Minibinder design against exodeoxyribonuclease V subunit alpha

The binder covered an exposed strand of the target, the helices beside it and a glycine-rich loop at the strand's end. The target was exodeoxyribonuclease V subunit alpha from Gammaproteobacteria, possibly a single domain of it. All structures and changes in binding were predicted, not measured.

Target sequence: MALTRRISVISGGPGTGKTTTVAKLLAALIQMADGERCRIRLAAPTGKAAARLTESLGKALRQLPLSDEQKKRIPEDASTLHRLLGAQPGSQRLRHHAGNPLHLDVLVVDEASMIDLPMMSRLIDALPDHARVIFLGDR

Starting binder, 89 residues: DEEEIEEFFEEAVELLEEAAEEGLDDSKVVAKLFATFMKIFKKFSKLVDEEDDEAIAKFFQKMTPIFKKLFKKNGIHNIDVTFVFVENQ

Folding the sequences together gives this model.
């Protein structure tokens, strides 16, 4: 297998079922893990966007036919990208990078159009070899 | 206007190729390609009706093979990319 990291860019207008589509994809990934580890993280550029992502995606996921054990894989909160990568007060260094990758299997990032170039580069550097990233955006 | 759209994609490919060449390493190439994609998509949205979901979906469909080719051309073999636009059902 030559490809180890997978990036999906998913967009759609309001009310098009974008959130439901992502929820179905995540549910499928949880089911394919078949009880093995599947660490799902949610992130966005701002705390407000992160909170909205948690609410909308969590609601959609809980409506899908997942077992009680599978529902434990559903992320219960989200963070900003800066916090996800390990930003610390008073430091310009981020905790996560190629030498210390993120501890996750699946990452969903909402409002991807708002990510600046340096942050995007740092995020790509920090992805573990097997990670799947889903970037979400509106039109 | 189909000719205008075809010219747009030819220019878009050139912009993406230039952006990829500016990257110093794989992560910077990928980041520059996504940043350039966002600029190109914004321009495409002005070229067509923002509510023309069919045109936007075709734009996303065309980006997938373009990015895959650019990744291969630039030696990026451990990242795969897919673009999806969700239309009204």

The binder's strand paired with the target's from Arg5 to Ser11, while its second helix lay across the target's Ser113 to Asp125. Every mutation below was in the binder, and each candidate was compared with the template, the best design up to that point.

Met38→Phe, in the second helix, improved predicted binding. Methionine had touched only the target's Ser113, whereas the ring also reached Val9, Ala112, Met120 and Phe135. It probably filled this largely hydrophobic patch between strand and helices more completely. This candidate became the template.

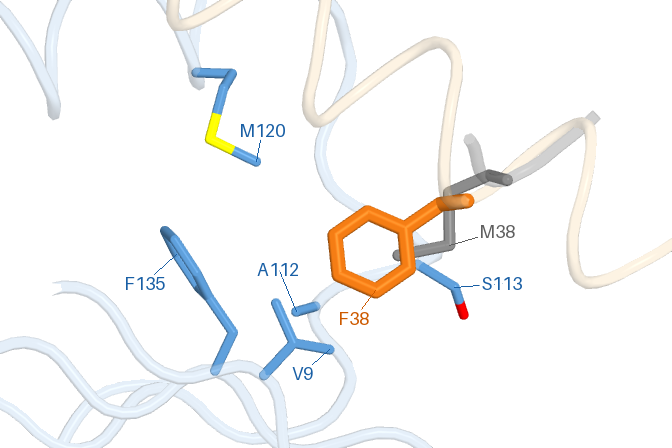
Met38→Phe near the target's Val9, Ala112, Ser113, Met120 and Phe135, with the old side chain gray, the new one orange and target residues blue. Here and below, any dashes link polar atoms that lie close in one sampled model; the text counts only contacts that most of the models share.

Phe41→Ile, Glu50→Arg and Glu87→Lys together left predicted binding unchanged. Isoleucine gave up the ring's contacts with the target's Ser11 and Arg139, suggesting that these were dispensable. Loop position 50 hydrogen-bonded to Arg139 through backbone with either charge, and position 87 still only grazed the target's Thr16. The template was kept.

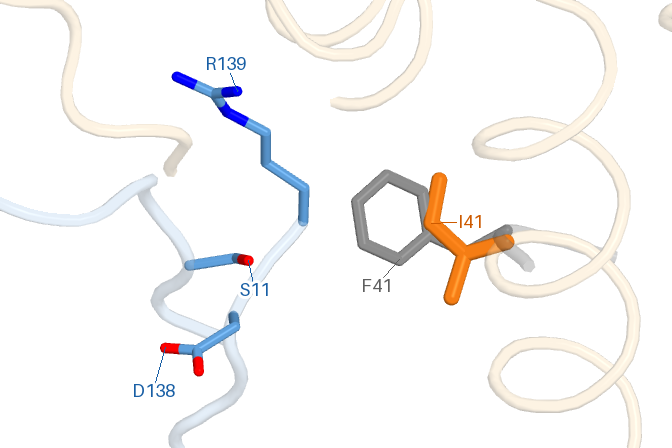
Phe41→Ile near the target's Ser11, Asp138 and Arg139.

Ala31→Phe was strongly disfavored by the calculation. Alanine in the second helix had sat against the target's Met120 and Ser121. The ring lay on Leu117 and Met120 instead, while the binder's Lys32 lost Leu117 and its Phe38 lost Ala112 and Ser113. The added bulk probably kept the helix from seating closely.

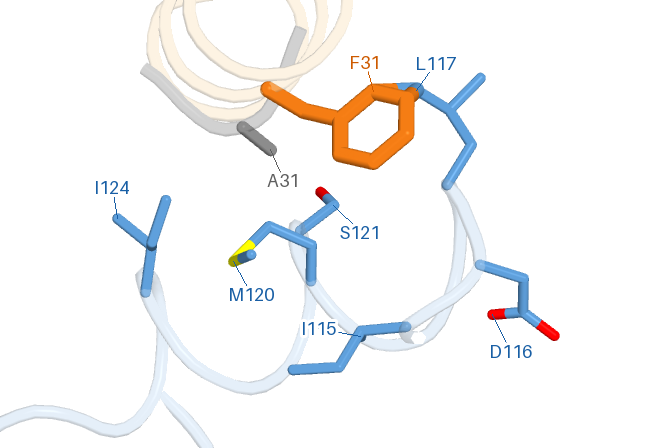
Ala31→Phe near the target's Leu117, Met120, Ser121 and Ile124.

A candidate with Phe37→Trp, Phe41→Trp, Phe60→His and Phe85→Tyr was expected to bind about as well as the template, and was set aside. His60, in the third helix, added a hydrogen bond to the target's Ser11, while Trp37 stayed at the margin of Val9. The target's Arg139 lost contact with binder positions 41 and 85 and traded its salt bridge with Asp53 for one with Glu50. Gains and losses may have cancelled.

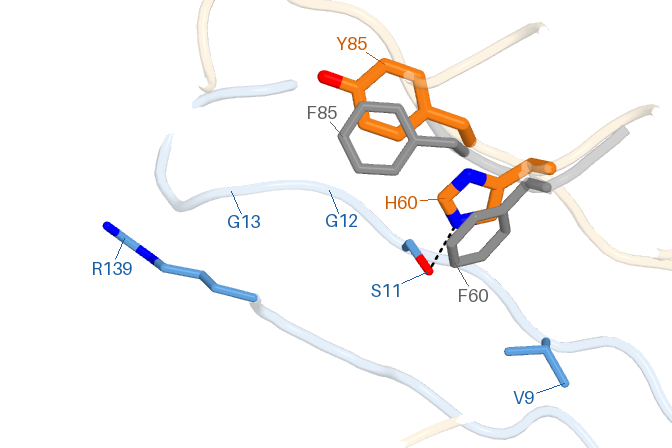
Phe85→Tyr and Phe60→His near the target's Val9, Ser11, Gly12 and Arg139.

With Phe38→Lys, Ile56→Trp and Phe60→Asn, predicted binding was greatly reduced. No reliable bound arrangement emerged, so the new contacts could not be read. Placing a charge in the hydrophobic patch around the target's Val9 was a plausible cause, although the two third-helix mutations may have contributed.

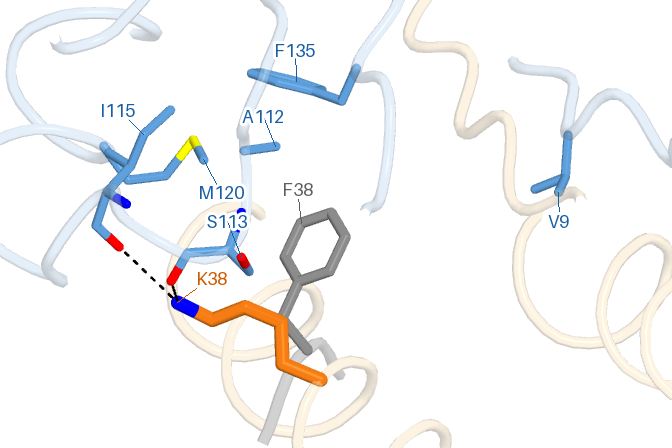
Phe38→Lys near the target's Val9, Met120 and Phe135.

Glu50→Asp made no appreciable difference to predicted binding and was not retained. The backbone hydrogen bond to the target's Arg139 persisted, as it had with arginine, so the side chain here seemed to matter little.

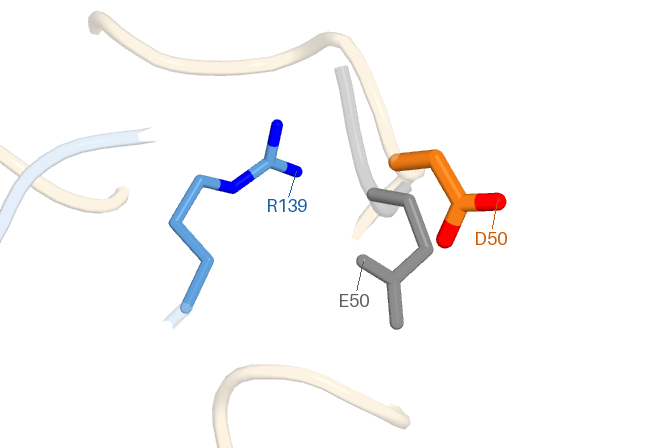
Glu50→Asp near the target's Arg139.

Combining Ala31→Leu, Phe37→Trp, Phe83→Tyr and Asn88→Ala was expected to give a much weaker binder. The complex could not be placed with confidence. Trp37 had already appeared in a neutral candidate, and crowding at position 31 would fit the phenylalanine result. However, the added hydroxyl near the target's Val9 and the shortened side chain by Thr16 could also have counted.

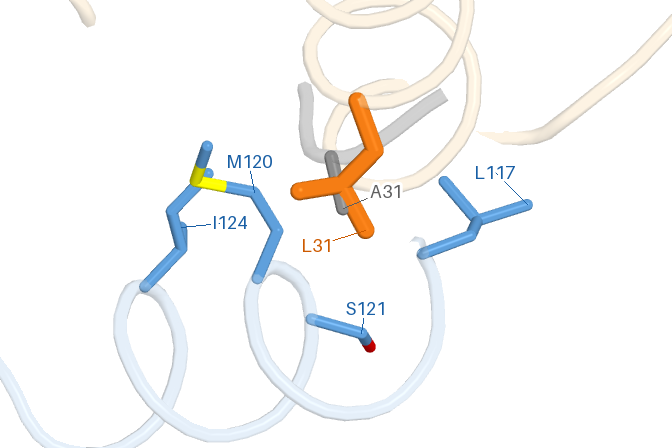
Ala31→Leu near the target's Leu117, Met120, Ser121 and Ile124.

The calculation favored Lys32→Arg, Ile56→Phe and Val84→Ile. Ile84 kept the strand's backbone bonds to the target's Val9 and Ser11, and its extra carbon reached Ile10. Arg32 and Phe56 kept their predecessors' partners, the target's Leu117 and Arg139, and the binder's Phe37 settled onto Val9. Added hydrophobic contact may explain the gain, though no mutation was tested alone. All three entered the template.

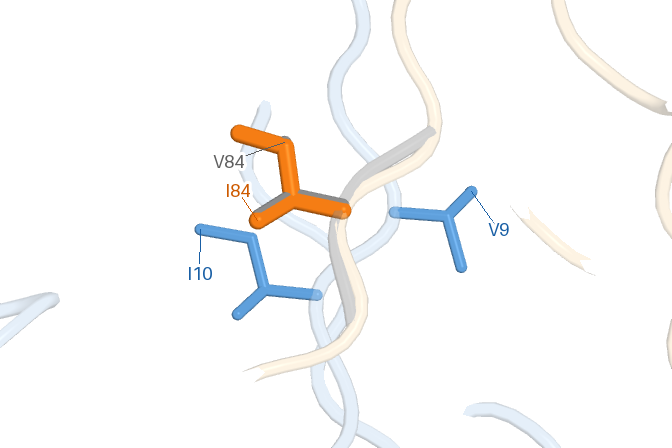
Val84→Ile near the target's Val9 and Ile10.

Predicted binding was unchanged by Asn78→Thr, just before the binder's strand. Both residues bonded to the target's Arg5 backbone to backbone, which needs no particular side chain. The template kept asparagine.

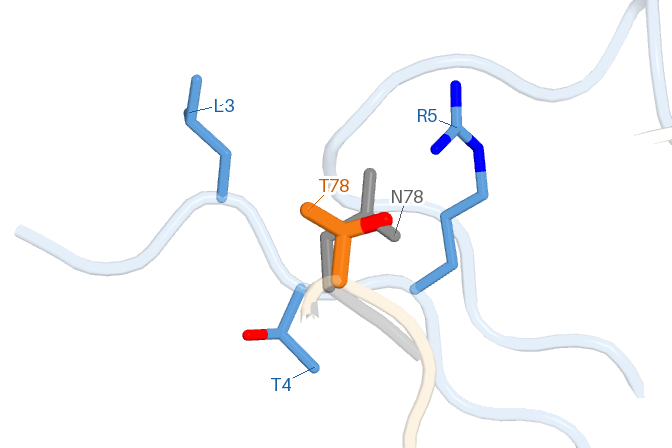
Asn78→Thr near the target's Leu3, Thr4 and Arg5.

Lys28→Glu, Phe34→Leu, Asp49→Pro and Val81→Ile were together expected to help. Leu34, in the second helix, left the target's Ile7 and Val9, kept Met120 and gained Phe135. On the strand, Ile81 rested on Ile7, which valine had only brushed, so the two may have shared out the hydrophobic surface better. The binder's Ser27 also gained a hydrogen bond to the backbone of the target's Asp125, while Glu28 and Pro49 made little or no contact. This became the template, with the credit unassigned among the four.

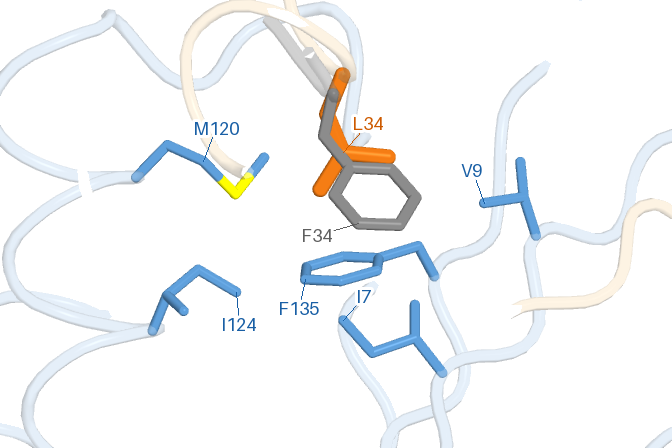
Phe34→Leu near the target's Ile7, Val9, Met120 and Phe135.

Phe60→Tyr, Phe83→Trp, Glu87→Asp and Asn88→Arg sharply reduced predicted binding. Tyr60 gained a hydrogen bond to the target's Ser11 and Trp83 stayed on Val9, but Arg88 brought positive charge close to the target's Arg139. The binder's Ser27 also lost Ile124 and its bond to the Asp125 backbone. Repulsion and a helix shifted by larger rings were both possible explanations.

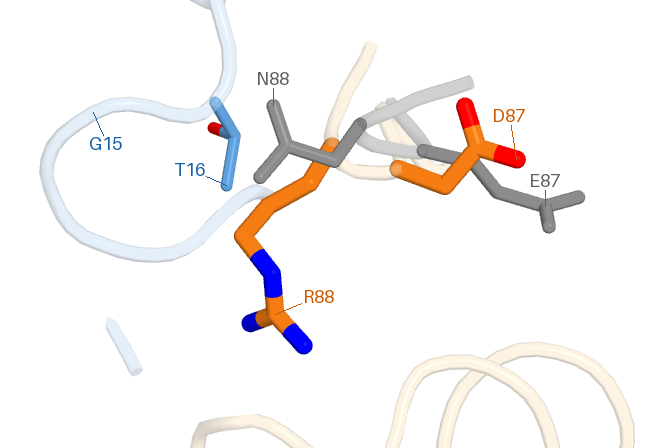
Asn88→Arg and Glu87→Asp near the target's Gly15 and Thr16.

The candidate carrying Asn78→Thr, Ile81→Val and Phe85→Ala was expected to be a weaker binder. Phe85, on the strand, had covered the target's Ser11, Gly12 and Arg139, whereas alanine hardly reached Ser11. Val81 still met Ile7, but the binder's Ser27 lost its packing on Ile124 and Asp125. Since Thr78 had been neutral earlier, the two trimmed strand residues were the likelier cause.

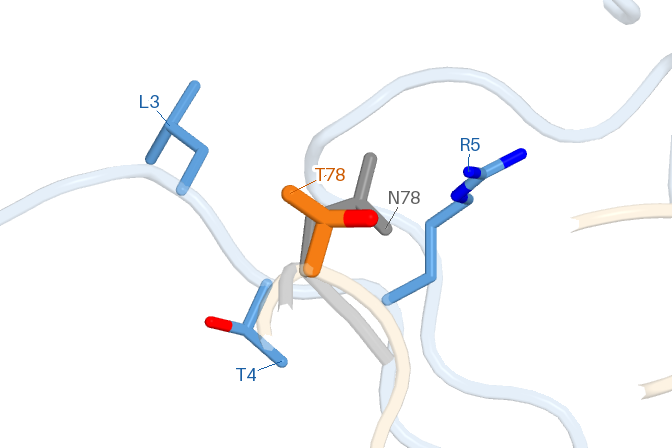
Asn78→Thr near the target's Leu3, Thr4 and Arg5.

On its own, Phe37→Arg was expected to hurt. This second-helix position exchanged packing on the target's Val9 for a hydrogen bond to Ser11, and the binder's Leu34, Phe41 and Glu50 each lost contact with a target partner. A polar bond apparently did not make up for placing a charged side chain among hydrophobic ones.

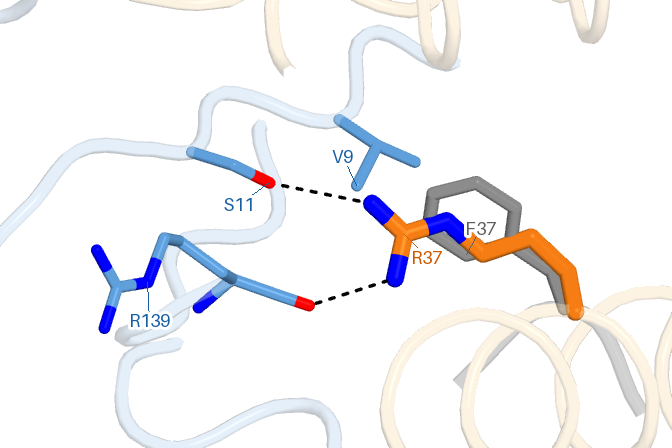
Phe37→Arg near the target's Val9, Ser11 and Arg139.

Ala31→Ile, Arg32→Val, Ile84→Trp and Phe85→His were heavily disfavored by the calculation. Ile31 additionally reached the target's Ile124, but the binder's Ser27 lost its packing there and on Asp125, again suggesting that bulk at 31 displaced the helix. Val32 was nearly out of reach of Leu117, and Trp84 kept isoleucine's contacts. His85 hydrogen-bonded to Ser11 but left Gly12 and Arg139, so the loss may have had several sources.

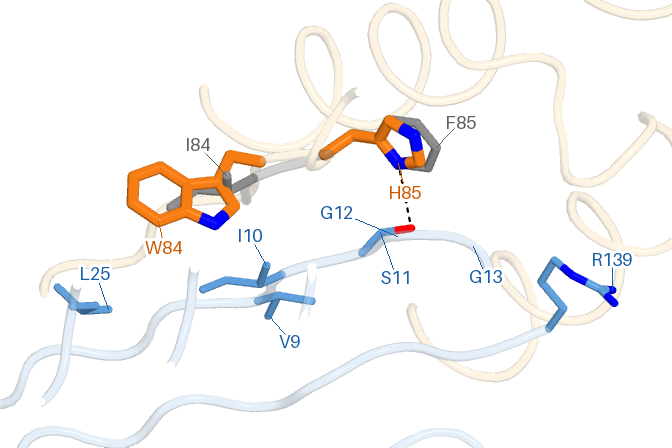
Ile84→Trp and Phe85→His near the target's Val9, Ile10, Ser11, Gly12 and Arg139.

Predicted binding was reduced with Glu28→Lys, Leu34→Met, Thr82→Ser and Val86→Ala. Just past the strand, Ala86 kept its backbone bond to the target's Ser11 but lost valine's packing on Thr16, Lys18 and Thr21. The binder's Asp53 also lost its salt bridge to Arg139. These losses may have outweighed the new contacts of Met34 with the target's Val9 and of Ser82 with Ser8.

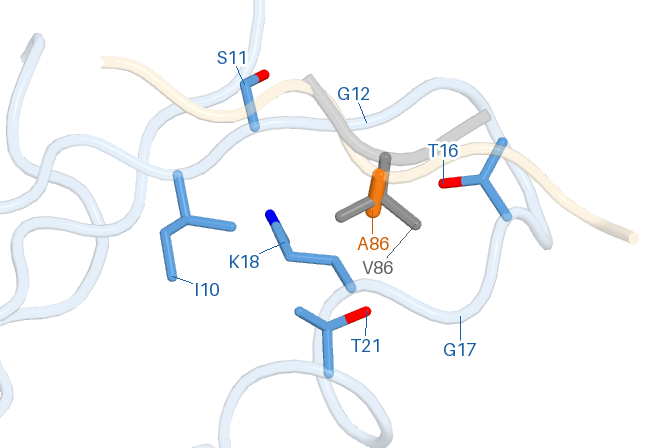
Val86→Ala near the target's Ser11, Thr16, Lys18 and Thr21.

The calculation disfavored Ser27→Thr, Pro49→Glu, Phe60→Tyr and Ile81→Thr. Thr27, in the second helix, still lay against the target's Ile124 and Asp125, but without serine's hydrogen bonds to Asp125. Thr81 put a polar group against Ile7, and Tyr60 reached Val9 while the binder's Phe41 came away from Ser11 and Arg139. Any of these could have contributed, whereas Glu49 made no lasting contact.

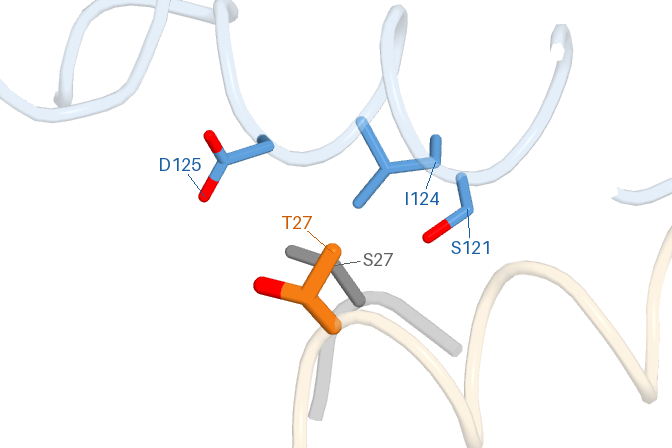
Ser27→Thr near the target's Ser121, Ile124 and Asp125.

Phe41→Trp, Asn78→Ser, Asp80→Trp and Val86→Gln were expected to hurt considerably. Trp41 additionally touched the target's Gly137, Ser78 bonded to Arg5, and Trp80 lay on Arg6. Gln86 gained a hydrogen bond to Thr21 but lost Lys18, and the binder's Ser27 lost its bond to the Asp125 backbone. The contacts did not readily explain so large a drop.

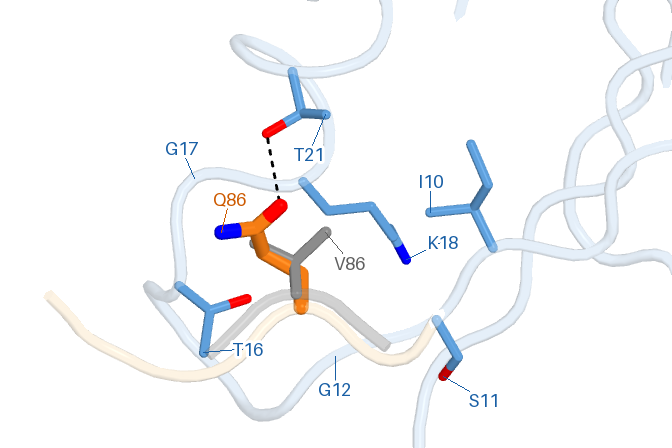
Val86→Gln near the target's Ser11, Thr16, Lys18 and Thr21.

The best design overall carried Lys28→Glu, Lys32→Arg, Phe34→Leu, Met38→Phe, Asp49→Pro, Ile56→Phe, Val81→Ile and Val84→Ile. It was expected to be a much stronger binder than the starting design, and its interface was modelled with confidence.

Final binder: DEEEIEEFFEEAVELLEEAAEEGLDDSEVVARLLATFFKIFKKFSKLVPEEDDEAFAKFFQKMTPIFKKLFKKNGIHNIDITFIFVENQ

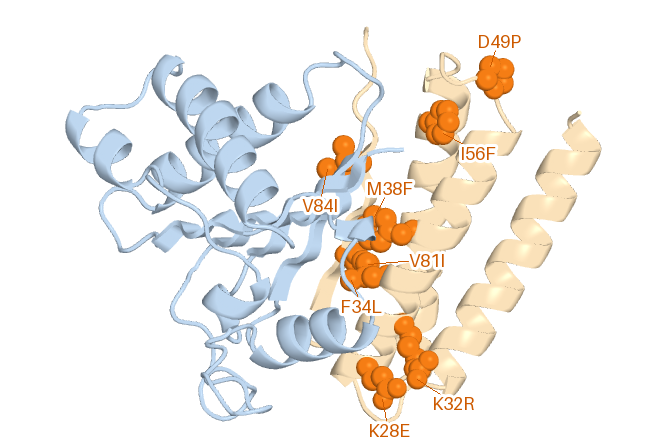
The final complex, with the target pale blue, the binder pale orange and side chains differing from the start shown as orange spheres.

Overall, the predictions favored a binder strand paired through the backbone of positions 78 to 86 with the target's Arg5 to Ser11, and lined with hydrophobic side chains. The best design had isoleucines at 81 and 84 against the target's Ile7 and Ile10, an aromatic ring at 85 over Ser11 and Gly12, and valine at 86 against Thr16, Lys18 and Thr21. Most evidence for these came from combined mutations.

On the second helix, single mutations favored phenylalanine at 38, by the target's Val9, Ala112 and Ser113, an uncharged ring at 37 over arginine, and small alanine at 31 against Met120 and Ser121. Leu34 on the target's Met120 and Phe135, and Ser27 bonded to Asp125, belonged to the favored arrangement too. Binder positions 41, 50 and 78 tolerated some change. The predictions argued against bulk at 31 and charge at 37 and, less directly, against charge at 38, arginine at 88, alanine at 85 or 86, and trading hydrophobic packing for an extra hydrogen bond.